The target is mouse StAR-related lipid transfer protein 4 (Stard4): ASISTKLQNTLIQYHSIKEDEWRVAKKVKDVTVWRKPSEEFNGYLYKAQGVMDDVVNNVIDHIRPGPWRLDWDRLMTSLDVLEHFEENCCVMRYTTAGQLLNIISPREFVDFSYTVGYEEGLLSCGVSVEWSETRPEFVRGYNHPCGWFCVPLKDSPSQSLLTGYIQTDLRGMIPQSAVDTAMASTLANFYSDLRKGLR

The starting nanobody, numbered sequentially like the target, is: EVQLVESGGGLVQPGGSLRLSCAASGFTFSSYSYIGWVRRAPGKGEELVARISPSGGSTSYADSVKGRFTISADISKNTAYLQMNSLRVEDTAVYYCARKSGVTWTGTKAFDYWGQGTLVTVSS

In silico complex, binder last:
């Protein structure tokens, strides 16, 4: 409801941030990862962009909560839909594997997820919500407003441009250099893993 | 009780077309599950040829059938379809419809429900 409108507007605002406000954090093949200080928490807002060899609907269906995600996303270890509101929005709980030789232990997130039209494509966005149930094997992280924009390439209708905005508070006691490395690497791996899953 | 019932198999000449149907009952199509078509040819293992998320419309195909097969769904009829064009002798197989349940996932990629199959024979 109102959380979805606020979330959508926030992501559209991020998508309007001028190029000179971003600093390159990582480049892998044709994927670039940028970052800037977050206004939501003491950390960074990351932006990633790359071309996908598939149409918008397929790309976003593989990212949004659904049956495809665990087929390709090597970081995500489980996904539960906790509340279902409509076909395009839910509350989900997902978990991630340990990273950097378990310097970052497994995390869990409880997120509101919302998918909506954007220009000729789609926006799939999310934000963590309060959820009282915790599990001792996971550290509960928090995703500040985040999402993926996917639009068709004008001169190549079988391809799409995928742009993500991610700002995750991993919580716990993690060295900042490990957080920075994990965030940039996660975004680059997301693209390579998704490309394999779309084939 | 979840059931998947295939129909539409038969004998067809090379270059011909067939349309398979998979009528589902005991669950409603949603964005949290997909339907796949798996085929088993004599002397070969199983091959996942196509998948669809019925409510989202997204699809995936094996390289062996890309451009020739089209998977689709009619949510109002709770039915998935596989349109098979430009059929070849090597497409001869028993075709199974299967579902991957989408409400809870714990790292498994296995289909949880299968139909009984429908035979497709492609020969001169």
């Amino acid at each position: 409801a109102s959380i979805s409108t606020k979330l959508q507007n926030t992501l559209i605002q991020y998508h309007s941030i001028k190029e000179d406000e971003w600093r390159v954090a990582k480049k892998v093949k044709d994927v670039t990862v940028w970052r800037k200080p977050s206004e939501e928490f003491n950390g960074y807002l990351y932006k990633a962009q790359g071309v996908m060899d598939d149409v918008v609907n397929n790309v976003i269906d593989h990212i949004r909560p659904g049956p495809w995600r665990l087929d390709w996303d090597r970081l995500m270890t489980s996904l539960d839909v906790l509340e279902h509101f409509e076909e395009n929005c839910c509350v989900m709980r997902y978990t991630t594997a340990g990273q950097l030789l378990n310097i970052i232990s497994p995390r869990e997130f409880v997120d509101f997820s919302y998918t909506v039209g954007y220009e000729e494509g789609l926006l799939s966005c999310g934000v963590s919500v309060e959820w009282s149930e915790t599990r001792p094997e996971f550290v509960r992280g928090y995703n500040h407003p985040c999402g993926w924009f996917c639009v068709p390439l004008k001169d190549s209708p079988s391809q799409s441009l995928l742009t993500g905005y991610i700002q995750t508070d991993l919580r716990g006691m993690i060295p900042q250099s490990a957080v920075d490395t994990a965030m940039a690497s996660t975004l680059a791996n997301f693209y390579s893993d998704l490309r394999k899953g779309l084939r | 009780e979840v059931q998947l019932v295939e129909s539409g198999g038969g004998l067809v000449q090379p270059g011909g077309s067939l349309r398979l149907s998979c009528a589902a009952s005991g669950f409603t199509f949603s964005s949290y599950s997909y339907i796949g078509w798996v085929r088993r040819a004599p002397g070969k293992g199983e091959e996942l040829v196509a998948r669809i998320s019925p409510s989202g419309g997204s699809t995936s195909y094996a390289d062996s059938v890309k451009g020739r097969f089209t998977i689709s769904a009619d949510i109002s009829k709770n039915t998935a379809y596989l349109q098979m064009n430009s059929l070849r002798v090597e497409d001869t197989a028993v075709y199974y419809c299967a579902r991957k349940s989408g409400v809870t996932w714990t790292g498994t990629k296995a289909f949880d429900y299968w139909g009984q199959g429908t035979l497709v024979t492609v020969s001169s």

Every structure and binding outcome here is computed, with no affinity measurement behind it.

What happens when the nanobody, which has no reliable starting pose, receives p.Ser30His in CDR1 and p.Ser53Lys in CDR2? The pair is predicted to be deleterious. No dependable contacts emerge to explain why, and the starting design remains the current lead.

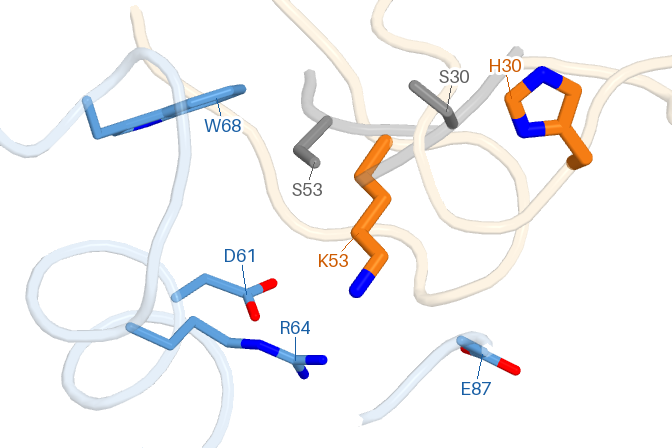
Mutations p.Ser53Lys and p.Ser30His, old side chains gray and new orange, with target Asp61, Arg64, Trp68 and Glu87 in blue. Here and below, any dashes link polar atoms that lie close in one sampled model; a bond that most other predictions lack is treated as absent in the text.

How does this unplaced binder respond to p.Ser53Asn plus the CDR3 mutations p.Val103Trp and p.Trp105Tyr? These are also predicted to be deleterious and are dropped. The pose, and therefore the cause, stays uncertain.

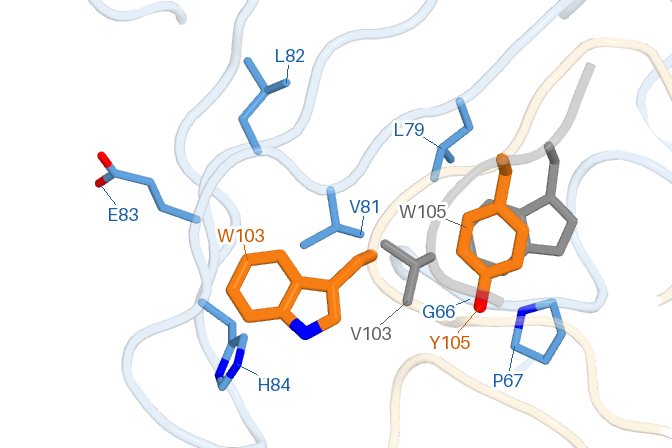
Mutations p.Trp105Tyr and p.Val103Trp, with target Gly66, Pro67, Leu79 and Val81.

What about p.Val103Thr, p.Trp105Tyr and p.Thr108Tyr, again without known starting contacts? The combination is predicted to be beneficial and becomes the current lead. A pose emerges in which Thr103 grazes target Leu79, Tyr105 grazes target Leu70, and Tyr108 makes no lasting contact. No single mutation can claim the gain.

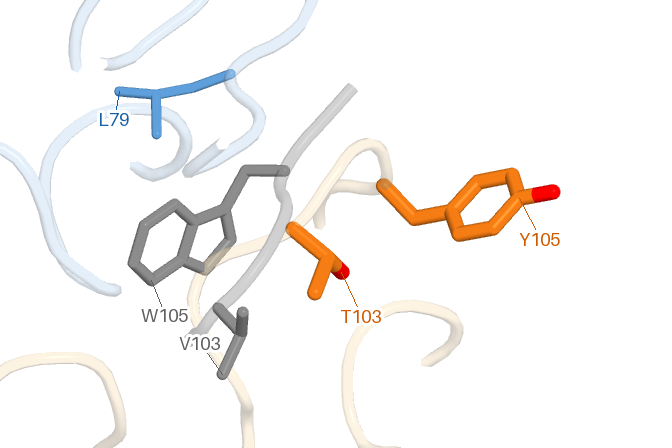
Mutations p.Trp105Tyr and p.Val103Thr with target Leu79, the old binder overlaid on the new pose.

Binder Ser30 brushes target Glu87, and Thr104 hydrogen-bonds to target Asp80, so what follows from p.Ser30Ile and p.Thr104Trp? The predicted effect is strongly deleterious, and the pose becomes unreliable. Bulky hydrophobic groups may be poor replacements for small hydroxyls beside these acids.

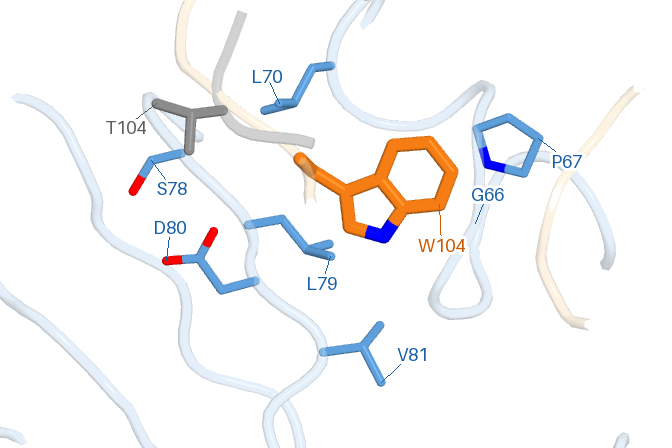
Mutation p.Thr104Trp, with target Ser78, Leu79, Asp80 and Val81.

How do p.Ser33Trp and p.Ser58Arg fare, where Ser33 skims target Pro67 and Ser58 rests against and hydrogen-bonds to target Asp61? They are predicted to be strongly deleterious, leaving no trustworthy pose. Although arginine could pair with aspartate, one or both large side chains may not fit.

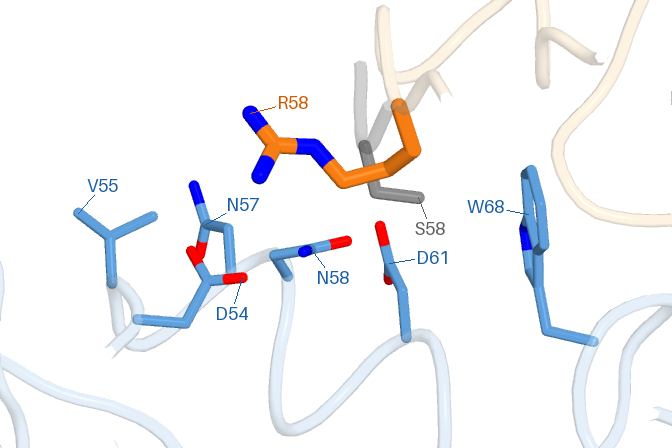
Mutation p.Ser58Arg, with target Asn57, Asn58, Asp61 and Trp68.

Neither binder Ile35 nor Tyr108 steadily touches the target, so what comes of p.Ile35Met with the reversion p.Tyr108Thr? The pair is predicted to be beneficial, and both carry forward. Met35 makes no stable contact, while Thr108 settles against target Asp71. The smaller residue may fit better there, though its effect is not isolated.

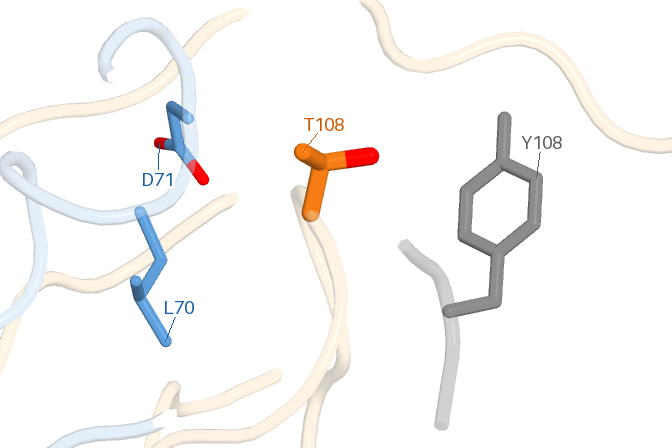
Mutation p.Tyr108Thr with target Leu70 and Asp71, the old binder overlaid on the new pose.

What do p.Ser33Val, p.Arg51Phe and p.Lys109Gln do? Beforehand, Ser33 brushes target Pro67, Arg51 lies against target Trp68 and forms a salt bridge with Asp71, and the Lys109 backbone hydrogen-bonds to that aspartate. The set is predicted to be deleterious. Phe51 contacts target Pro67 and Trp68, but both links to Asp71 vanish, and Val33 and Gln109 have no steady partners. Binder Ser31 also loses its bonds to target Glu87. New hydrogen bonds from binder Ser55, Ser58 and Ser60 apparently cannot compensate.

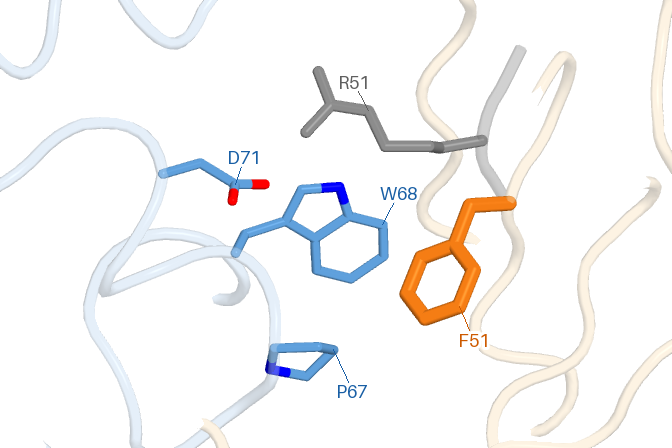
Mutation p.Arg51Phe, with target Pro67, Trp68 and Asp71.

How does a design with p.Met35Ile, p.Ser101Thr, p.Gly102Ala, p.Thr104Val and p.Tyr105Ser compare? Met35 and Ser101 lack steady contacts, Gly102 grazes target Val81, and Thr104 hydrogen-bonds to target Asp80. Tyr105 lies across target Gly66, Pro67, Leu70 and Leu79, sharing a backbone hydrogen bond with the last. The change is predicted to be slightly beneficial, making this the current lead. Ala102 now meets target Gly66 and Val104 skims target Leu79. The other three have no steady contacts, and binder Thr108 leaves target Asp71. Alanine's methyl may help, but the contacts poorly explain a gain amid these losses.

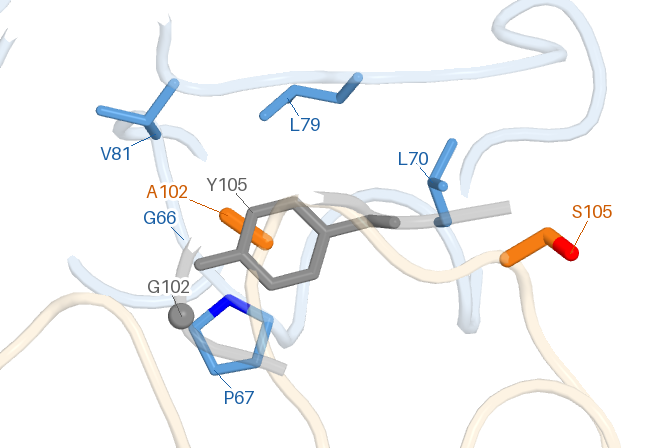
Mutations p.Tyr105Ser and p.Gly102Ala with target Gly66, Pro67, Leu70 and Leu79, the old binder overlaid on the new pose.

What results from p.Gly56Ser and p.Thr101Ser, given that the Gly56 backbone hydrogen-bonds to target Asn57 and Thr101 has no steady partner? They are predicted to be beneficial and are kept. Ser56 hydrogen-bonds to target Asp61, while Ser101 remains unengaged. Binder Ser53 and the Gly107 backbone gain hydrogen bonds to target Trp68 and Asp80, respectively, and Thr103 meets target Val81. The added hydroxyl may anchor CDR2, although either mutation could contribute.

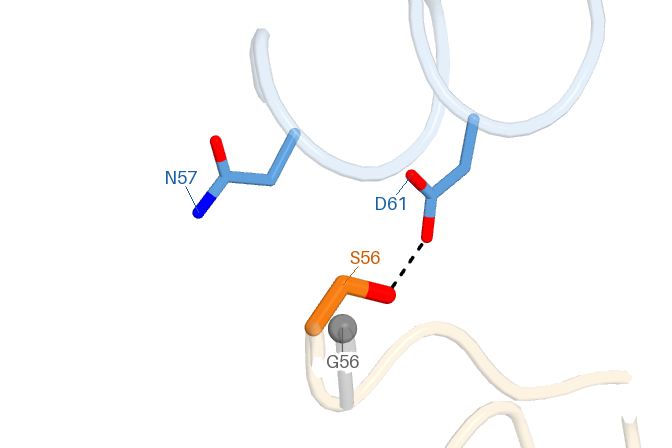
Mutation p.Gly56Ser, with target Asn57 and Asp61.

With Ser33 grazing target Pro67, Ser56 bonded to target Asp61 and Ala110 lacking steady contact, what do p.Ser33Val, p.Ser56Gly and p.Ala110Pro bring? The prediction is deleterious. Val33 and Pro110 resemble their predecessors in contacts, and the Gly56 backbone bonds to target Asn57. Despite new packing elsewhere, binder Ser53 and Gly107 lose their hydrogen bonds, and Lys109 leaves target Leu70. Proline's rigidity may distort CDR3.

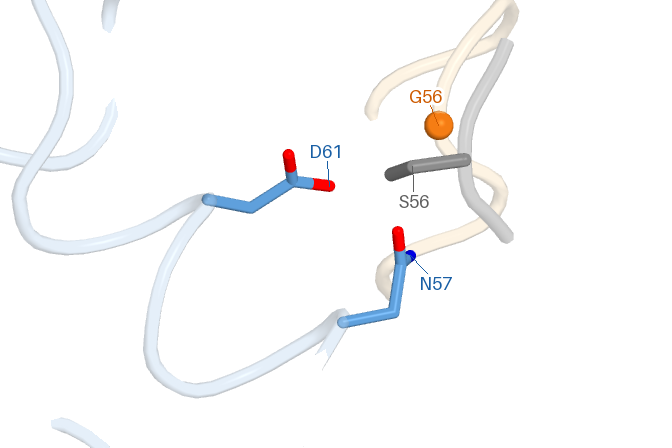
Mutation p.Ser56Gly, with target Asn57 and Asp61.

What if p.Gly36His, at a position without steady target contact, accompanies p.Ser56Gly, which removes a hydroxyl bonded to target Asp61? The pair is predicted to be strongly deleterious, and the binder can no longer be placed reliably. Histidine might crowd the nanobody's own fold, but no contacts confirm this.

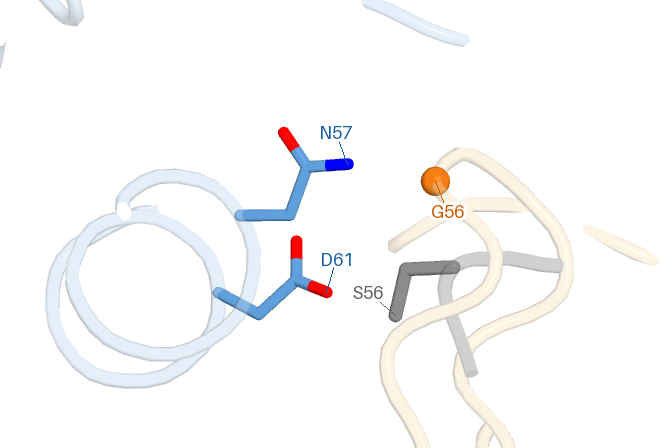
Mutation p.Ser56Gly, shown beside target Asn57 and Asp61.

How do p.Ser33Ile, p.Ser53Asn and p.Ser56Gly perform, replacing serines that respectively graze target Pro67, pack and bond with Trp68, and bond to Asp61? Together they are predicted to be deleterious. Ile33 still grazes the proline, Asn53 touches the tryptophan without a hydrogen bond, and the Gly56 backbone bonds to target Asn57. Binder Ser58 switches a hydrogen bond from target Asn58 to Trp68, and Thr103 leaves target Val81, suggesting a less favorable seating.

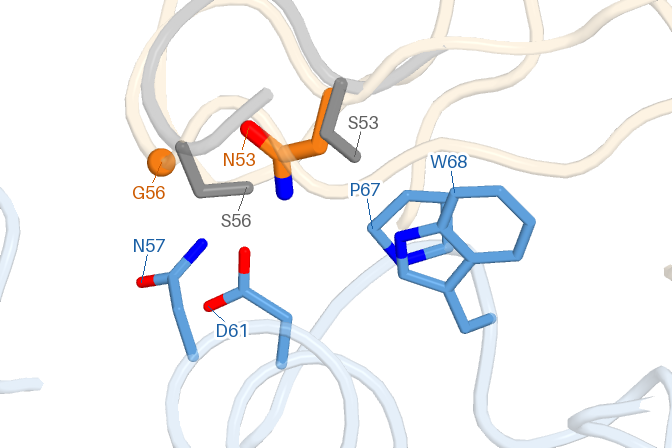
Mutations p.Ser53Asn and p.Ser56Gly, with target Asn57, Asp61, Pro67 and Trp68.

What about just p.Ser33Ile and p.Ser56Gly, at the serines beside target Pro67 and Asp61? This is predicted to be neutral, so the current lead stands. Ile33 brushes target Pro67, the Gly56 backbone bonds to target Asn57, and binder Ser53 loses its hydrogen bond to target Trp68. The previous design differs only by Asn53, so asparagine's size or shape probably matters more than that bond.

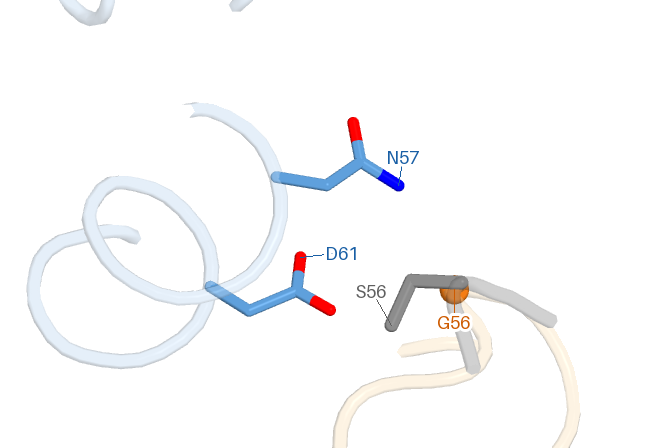
Mutation p.Ser56Gly, drawn with target Asn57 and Asp61.

And p.Ser53Asn with p.Ser56Gly, replacing the serines bonded to target Trp68 and Asp61? The predicted effect is strongly deleterious, with no dependable pose. Asparagine again seems poorly suited to position 53. Including Ile33 softened the penalty earlier, for reasons its faint contact does not explain.

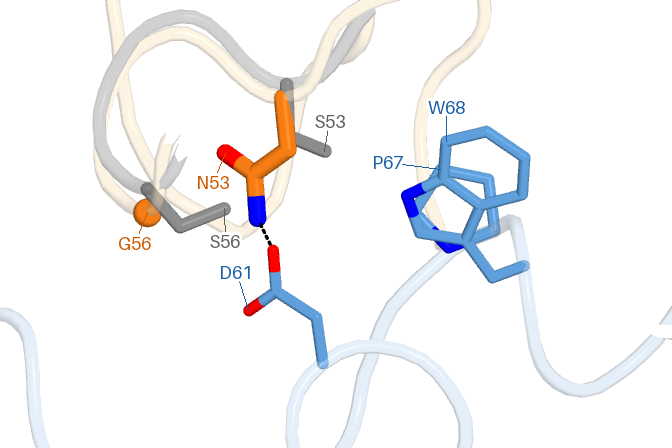
Mutations p.Ser53Asn and p.Ser56Gly, with target Asp61, Pro67 and Trp68.

The best design overall carries p.Gly56Ser, p.Gly102Ala, p.Val103Thr, p.Thr104Val and p.Trp105Ser, together predicted to be strongly beneficial relative to the start: EVQLVESGGGLVQPGGSLRLSCAASGFTFSSYSYIGWVRRAPGKGEELVARISPSSGSTSYADSVKGRFTISADISKNTAYLQMNSLRVEDTAVYYCARKSATVSTGTKAFDYWGQGTLVTVSS

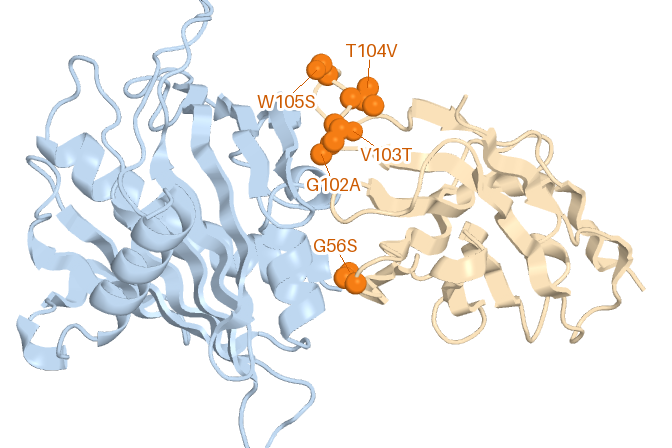
The final complex, with the target pale blue, the binder pale orange and side chains differing from the start as orange spheres.

In this moderately confident interface, the predictions favor a binder that surrounds target Pro67, Trp68 and Asp71. Positively charged Arg51 and Lys100 form salt bridges with the aspartate, while aromatic Tyr34 touches all three. In CDR2 they favor small hydroxyl side chains, with Ser53 and Ser60 against target Trp68, and Ser56 and Ser58 bonded to target Asp61, although Gly56 is tolerated alongside Ile33. In CDR1, polar Ser31 bonds to target Glu87, and the Tyr32 ring covers target Val81, His84, Glu87 and Cys90. In CDR3, compact Ala102 and Thr103 engage target Gly66 and Val81, the Gly107 backbone bonds to target Asp80, and Lys109 rests on target Leu70.

The predictions disfavor asparagine at binder position 53 and, on evidence from combined mutations only, loss of the Arg51 charge, proline at 110, and bulky replacements at 30, 36, 58 or 104.